# Reshaping a helical minibinder against a deaminase

The surface this binder covered on 2-iminobutanoate/2-iminopropanoate deaminase, from Burkholderiales, was largely nonpolar. It spanned a loop near the N-terminus, a proline-bearing helix, and a more polar edge with a glutamate and a histidine.

Target: MAGHPLNPASVCAPLGPYSQGVLTEGAGRWLHIAGQVGVSSEGELAQGFEAQAHAAWRNIQAMLEAAGMNAGDLVKVVTYVTDESQLPLLGPVRMAYLGEARPAATLVVVRALARPQWLIEVEASAYKPA

Starting binder, 66 residues in two helices: SEERERQLRQAVLIYEVSYREASSSLLIFIEVSANKENFMKEGYLMTIEYYLEQMEEAAKRYRELQ

All structures and outcomes here are model predictions, and experiments might show something different. Every mutation was made in the binder, starting from the current lead, the best design up to that point.

## Trial 1: Leu13Trp/Ser24Tyr

On the first helix, Leu13 rested against target Leu15, while Ser24 grazed target Pro88. The mutations weakened the predicted interaction relative to the current lead. Both rings packed against those same partners, so extra bulk apparently bought nothing.

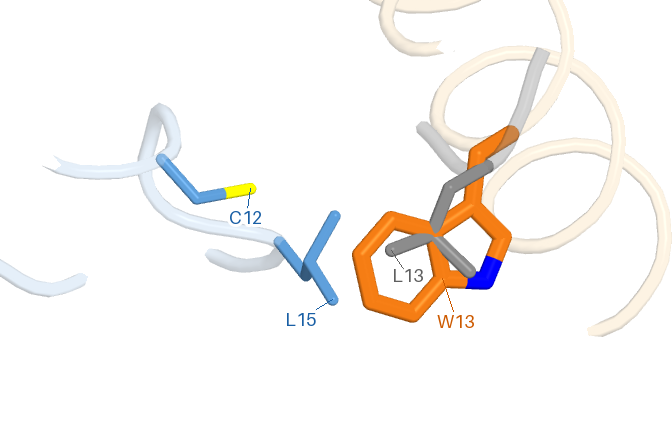
Leu13Trp near target Cys12 and Leu15, with the old side chain gray, the new one orange and target residues blue. These views use one predicted model apiece and draw its polar contacts as dashes; the text follows the consensus of the predictions, so the two can differ.

## Trial 2: Gln10Leu/Ser24Phe/Met40Arg

Gln10 touched target Cys12, Ser24 skimmed Pro88, and Met40, on the second helix, lay against target Glu50, His54 and Val93. In the model, this mutant looked like a big step backward. It could not be placed reliably, leaving the cause unclear.

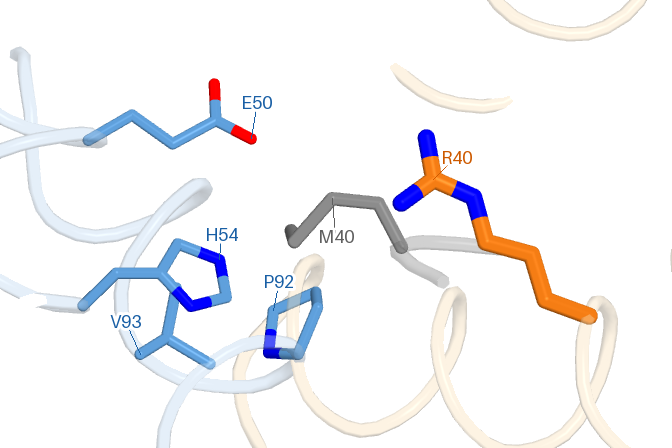
Met40Arg overlaid on the earlier pose, near target Glu50, His54 and Val93.

## Trial 3: Phe39Tyr/Tyr50Phe

Phe39 leaned on target His54, and Tyr50 packed against target Gly16 and Pro17, hydrogen-bonding to the Gly16 backbone. Introducing these mutations left predicted binding about unchanged.

Tyr39 made no lasting contact. Phe50 lost the hydrogen bond but also reached target Met95 and Arg102, and binder Gln54 bonded to the target's Leu15 backbone. Gains and losses may have cancelled.

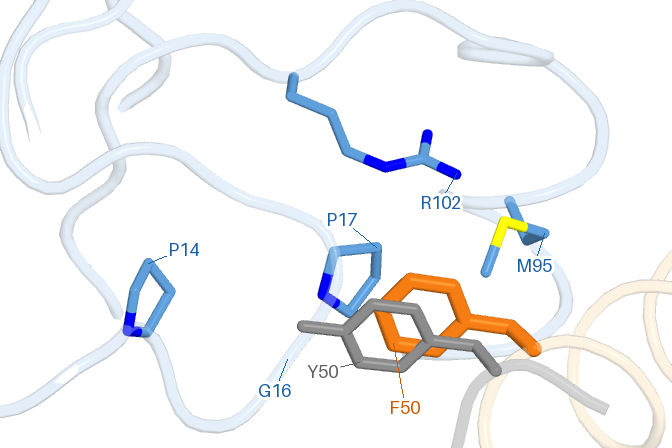
Tyr50Phe among target Gly16, Pro17, Met95 and Arg102.

## Trial 4: Ile14Phe/Gly43Met/Tyr44Leu

Ile14 brushed target Ala13 and Leu15, Gly43 sat just off target Pro92, Met95 and Ala96, and Tyr44 covered Pro92. The set amounted to a severe downgrade in predicted binding, with no dependable binding mode. Crowding where glycine had been is one possible explanation.

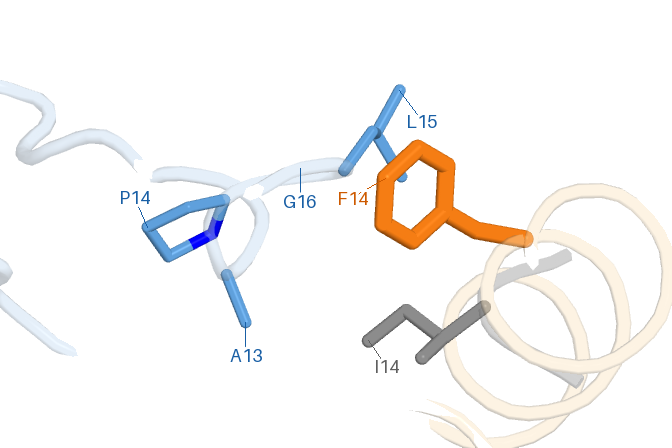
Ile14Phe overlaid on the earlier pose, beside target Ala13 and Leu15.

## Trial 5: Leu13Phe/Phe39Lys/Gln54Val

Leu13 and Phe39 contacted target Leu15 and His54 respectively, and Gln54 lightly touched target Pro14. The variant performed far worse than the current lead in the model. Its placement was uncertain, so no single mutation could be blamed.

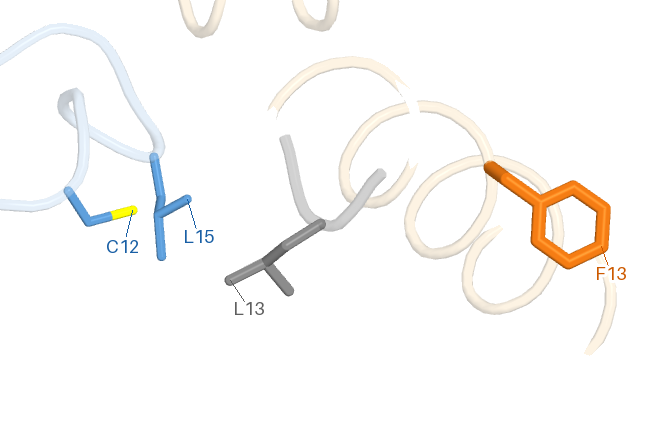
Leu13Phe overlaid on the earlier pose, near target Cys12 and Leu15.

## Trial 6: Ser24Ala/Tyr44Arg/Tyr50Ile

Ser24 bordered target Pro88, Tyr44 lay on target Pro92, and Tyr50 held target Gly16 and Pro17. The predicted interaction became much weaker, and no convincing complex emerged. Losing the rings may have mattered, since aromatic faces pack well against proline.

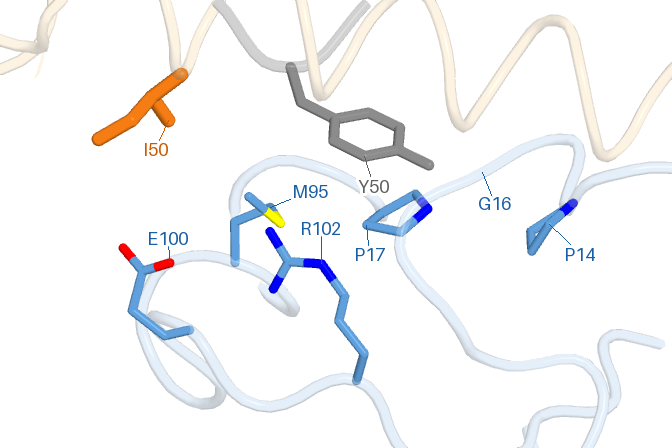
Tyr50Ile overlaid on the earlier pose, near target Gly16, Pro17 and Met95.

## Trial 7: Ala34Lys/Asn38Glu/Thr47Tyr

Ala34, in the connecting loop, and Asn38, on the second helix, had no regular partners, while Thr47 touched target Pro92. This mutant looked like an improvement in the model and became the current lead.

Tyr47 spanned target Pro17, Gly91, Pro92 and Met95, bridging loop and helix. Binder Tyr51 gained Pro17 and a hydrogen bond to the target's Leu15 backbone, although Gln10 left Cys12. Lys34 and Glu38 stayed off the target, making the new ring the likeliest contributor, though it was never tested alone.

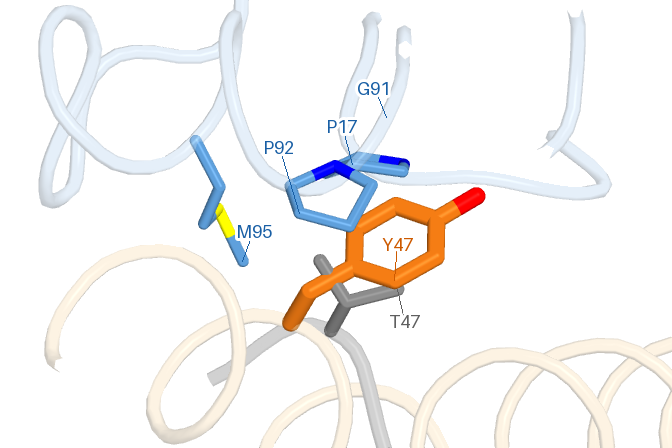
Thr47Tyr among target Pro17, Gly91, Pro92 and Met95.

## Trial 8: Val17Tyr/Tyr44Phe/Tyr50Phe

Val17 grazed target Leu15. Besides packing, Tyr44 now hydrogen-bonded to target Glu50, and Tyr50 still bonded to the target's Gly16 backbone. Introducing the mutations lowered predicted binding.

Tyr17 packed on Leu15 and binder Gln54 bonded to its backbone, but both hydroxyl bonds vanished. Binder Ile28 also lost target Leu89, and Tyr47 lost Pro17. Since Tyr50Phe had been tolerated in trial 3, its hydroxyl was probably not the whole story.

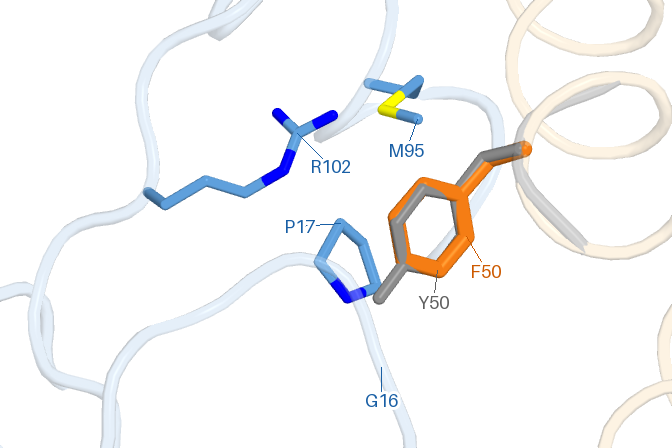
Tyr50Phe beside target Gly16, Pro17, Met95 and Arg102.

## Trial 9: Met40Glu/Glu49Leu

Met40 lay against target Glu50 and His54, while Glu49 had no consistent contact. The pair proved a predicted upgrade and was carried forward.

Glu40 kept His54 but put a negative charge near target Glu50, and Leu49 stayed clear of the target. These contacts don't explain the gain. Leucine may have stabilized the binder itself.

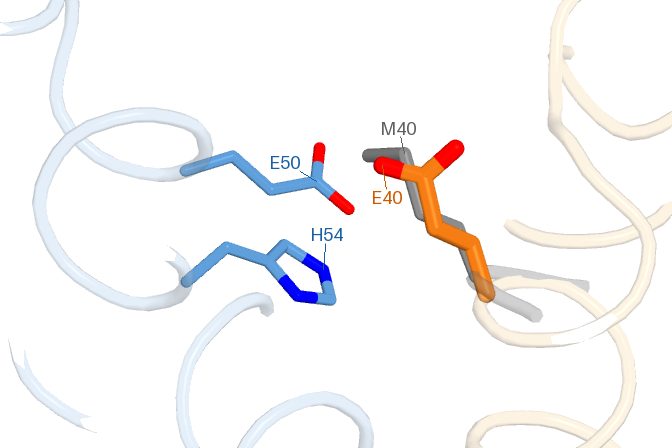
Met40Glu next to target Glu50 and His54.

## Trial 10: Leu13Gln/Phe39Gln/Tyr51Phe

Leu13 touched target Leu15, and Phe39 now nestled against target His54, Ala96 and Tyr97. Tyr51 bonded to the Leu15 backbone. The variant was predicted to perform worse than the current lead.

Gln13 kept its contact, but Gln39 only skimmed Ala96 and Tyr97. Phe51 still packed on target Gly16 and Pro17 without its hydrogen bond, and binder Gln10 lost a bond to the target's Ala13 backbone. Looser packing and missing bonds plausibly both contributed.

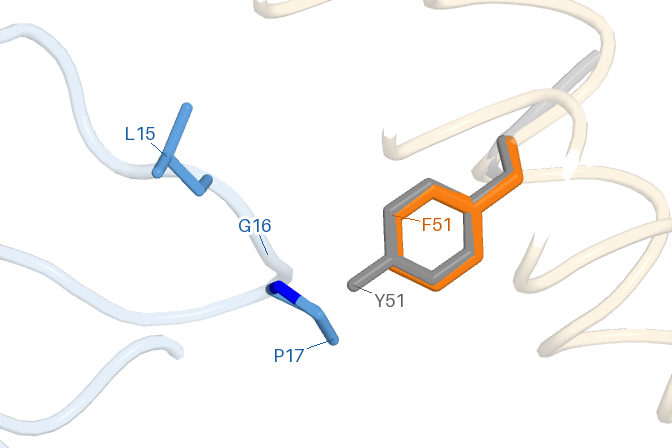
Tyr51Phe beside target Leu15, Gly16 and Pro17.

## Trial 11: Gln10Glu/Tyr47Ile

Gln10 bonded to the backbone of target Ala13, and Tyr47 bridged the target's loop and helix. The mutations made the predicted interaction weaker.

Glu10 kept the bond, and Ile47 retained target Gly91, Pro92 and Met95. However, Ile47 and binder Tyr51 both lost target Pro17, suggesting that isoleucine was too short to span the gap.

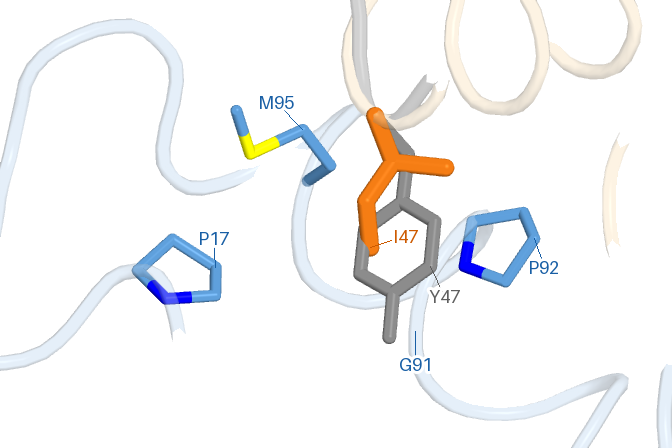
Tyr47Ile among target Pro17, Gly91, Pro92 and Met95.

## Trial 12: Arg6Gln/Leu13Arg/Tyr50Phe

Arg6 brushed target Ala9, Leu13 packed on target Leu15, and Tyr50 bonded to target Gly16. The model made this look like a step backward.

Gln6 lost contact, Arg13 only grazed Cys12 and Leu15, and both Phe50 and binder Gln10 lacked their former backbone bonds. Although binder Val17 reached Leu15, the hold on the target's loop seemed looser.

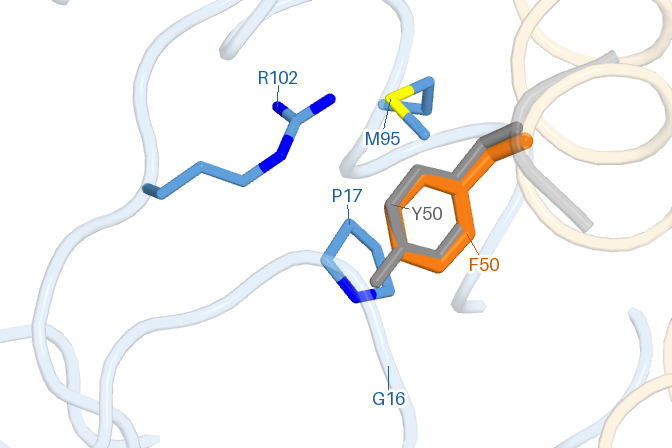
Tyr50Phe near target Gly16, Pro17 and Met95.

## Trial 13: Phe39Leu/Tyr44Ile/Tyr50Ser

Phe39 met target His54, Ala96 and Tyr97, Tyr44 met target Glu50 and Pro92, and Tyr50 met target Gly16, Pro17 and Met95. Replacing them sharply lowered predicted binding and left the docking ambiguous. The smaller side chains probably could not supply the same packing surface.

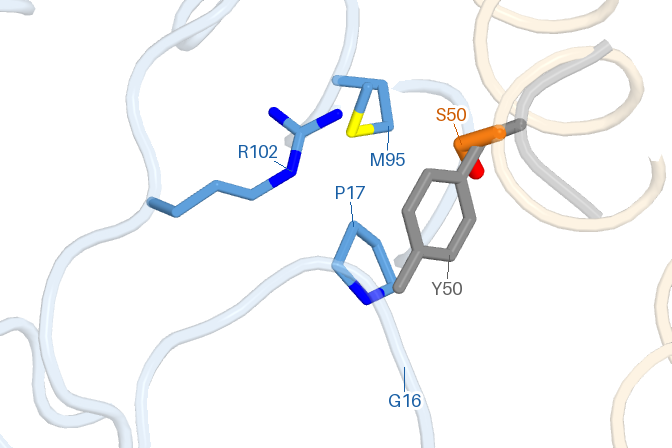
Tyr50Ser overlaid on the earlier pose, near target Gly16, Pro17 and Met95.

## Trial 14: Leu13Glu/Glu40Lys

Leu13 sat on target Leu15, and Glu40 touched target His54, close to the like-charged Glu50. This was a major downgrade in predicted binding.

Both replacements kept their packing partners and the charge conflict disappeared, but binder Gln10 lost its backbone bond. A charge against the nonpolar Leu15 may have been costly, though the contacts hardly explain so large a drop.

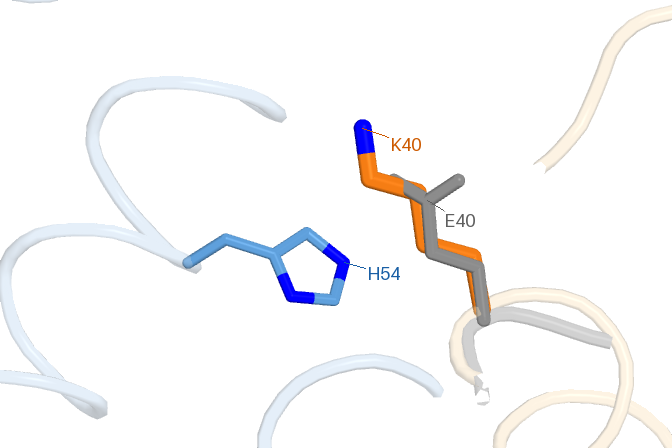
Glu40Lys beside target His54.

## Trial 15: Leu13Gly/Tyr50Ile

Leu13 and Tyr50 both gripped the target's loop, at Leu15 and at Gly16 and Pro17 respectively. The variant fared far worse than the current lead computationally, with no trustworthy placement. Both mutations removed packing surface, and glycine may also have loosened the first helix.

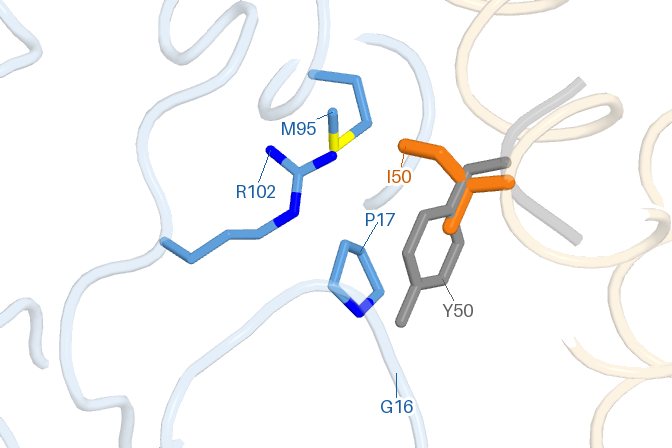
Tyr50Ile overlaid on the earlier pose, beside target Gly16, Pro17 and Met95.

## Trial 16: Glu40Met/Met46Glu/Tyr47Gln

Glu40 touched target His54, Met46 covered target Met95 and Ala96, and Tyr47 stretched from target Pro17 to Met95. The predicted interaction came out weaker.

Met40 shifted to target Glu50 and Ala51, Glu46 lost Ala96, and Gln47 kept only Gly91 and Pro92. Binder Phe39 also lost packing, and Tyr51 its backbone bond. Polar side chains likely suited this greasy patch poorly.

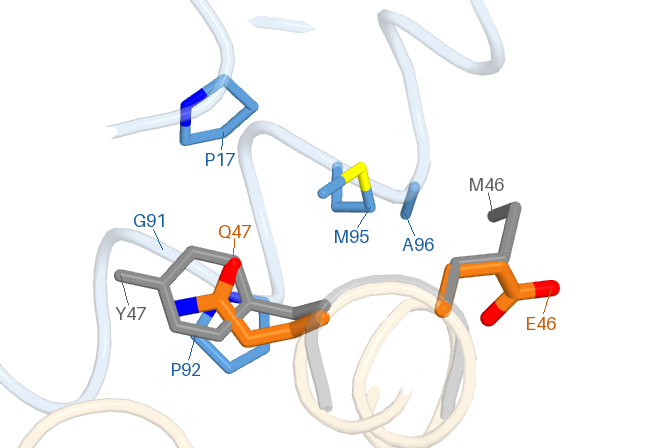
Tyr47Gln and Met46Glu near target Pro17, Gly91, Pro92, Met95 and Ala96.

## Trial 17: Phe39Arg/Met46Thr/Tyr47Asn

Phe39 and Met46 shared target Ala96, and Tyr47 linked target Pro17 with the helix around Pro92. In the model, the mutant looked like a large step backward.

Arg39 traded its packing for a position near the target's positively charged Arg58. Thr46 lost Ala96, Asn47 lost Pro17, and binder Tyr51 lost its hydrogen bond. Repulsion probably compounded the thinner packing.

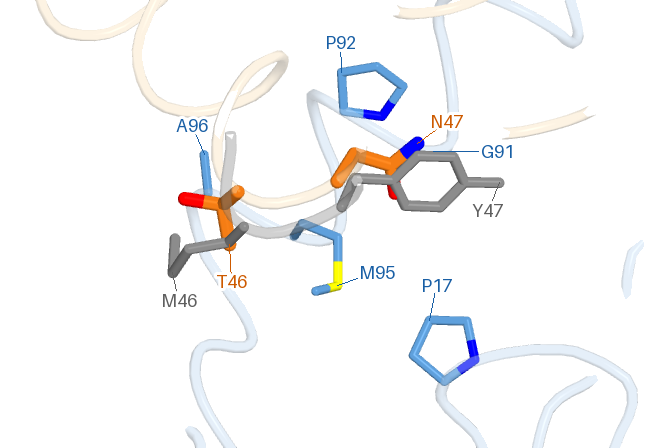
Tyr47Asn and Met46Thr near target Pro17, Pro92, Met95 and Ala96.

## Trial 18: Phe39Tyr/Gly43Ile/Tyr44Trp

Phe39 packed on target His54, Ala96 and Tyr97, Gly43 lay just off the target's helix, and Tyr44 engaged target Glu50 and Pro92. Introducing the larger residues greatly lowered predicted binding.

Ile43 reached Pro92 and Ala96, and Trp44 reached target Leu89 but lost the Glu50 bond. Tyr39 disengaged, while binder Ile28, Glu40 and Met46 all shed contacts. The added bulk may have propped the surfaces apart.

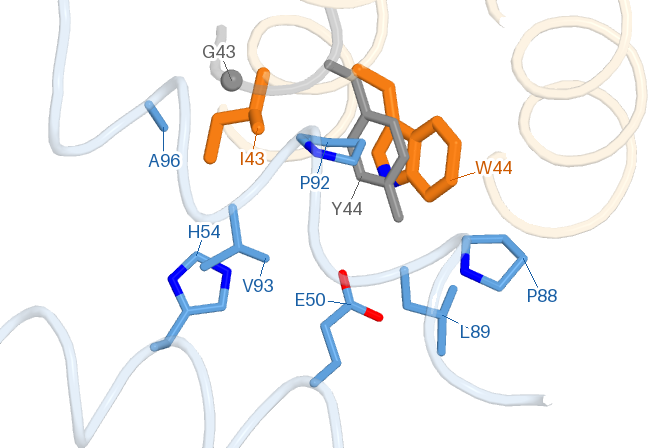
Tyr44Trp and Gly43Ile near target Glu50, Leu89, Pro92 and Ala96.

## Trial 19: Gln7Leu/Ser24Thr/Val32Thr

Gln7, Ser24 and Val32, all on the first helix, had no persistent target contacts in the current lead. The set was an upgrade in predicted binding and was kept.

Thr24 packed on target Pro88, and binder Glu40 no longer sat close to target Glu50. Leu7 and Thr32 remained off the interface. Threonine's extra methyl group may have helped, but its effect was not isolated.

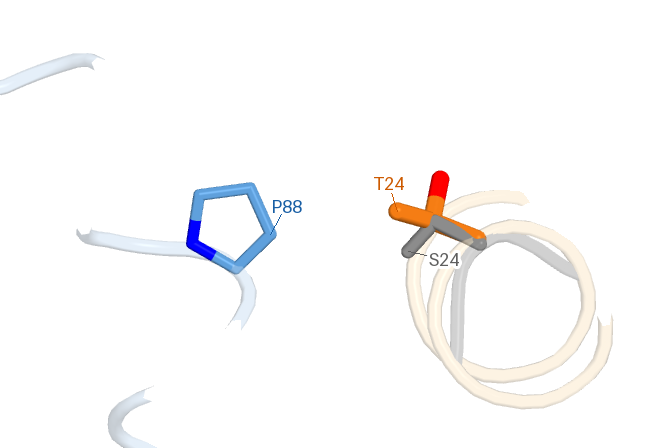
Ser24Thr beside target Pro88.

## The final design

The best design combined the mutations of trials 7, 9 and 19: Gln7Leu/Ser24Thr/Val32Thr/Ala34Lys/Asn38Glu/Met40Glu/Thr47Tyr/Glu49Leu. It was predicted to bind far better than the start, through a confidently modelled interface.

Final sequence: SEERERLLRQAVLIYEVSYREASTSLLIFIETSKNKEEFEKEGYLMYILYYLEQMEEAAKRYRELQ

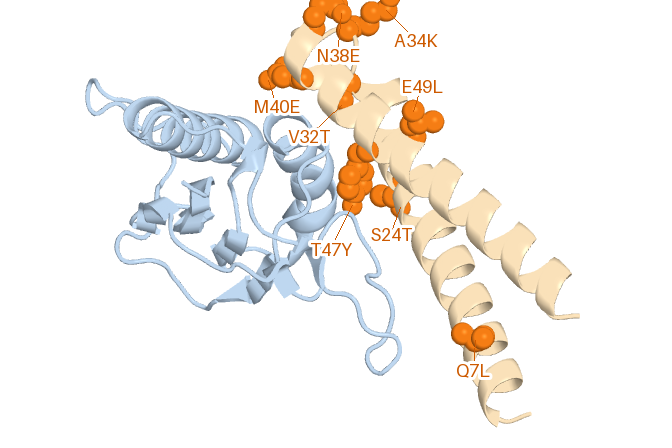
The final complex, with the target pale blue, the binder pale orange and side chains that differ from the start as orange spheres.

## What this target wants

The predictions favored aromatic rings along the binder's second helix. Tyr47 bridged target Pro17 and the helix around Pro92, while Tyr50 and Tyr51 packed on the target's loop and bonded to its backbone. Tyr44 covered Pro92 and bonded to target Glu50. Phe39 and Met46 supplied nonpolar packing, against target His54, Ala96 and Tyr97 and against Met95 respectively.

On the first helix, modest side chains sufficed: Leu13 on target Leu15, and Thr24 and Ile28 around target Pro88. At the edges, binder Arg6 and Gln10 bonded to the backbone of target Ala9 and Ala13, binder Glu40 touched His54, and binder Lys36 formed a salt bridge with target Glu50.

The predictions disfavored variants that replaced the binder's rings with smaller or charged residues, put charge at position 13, or added bulk at Gly43. Phenylalanine at position 50 was tolerated in one combination but never came with a gain. Because mutations always came in groups, these preferences remain inferences.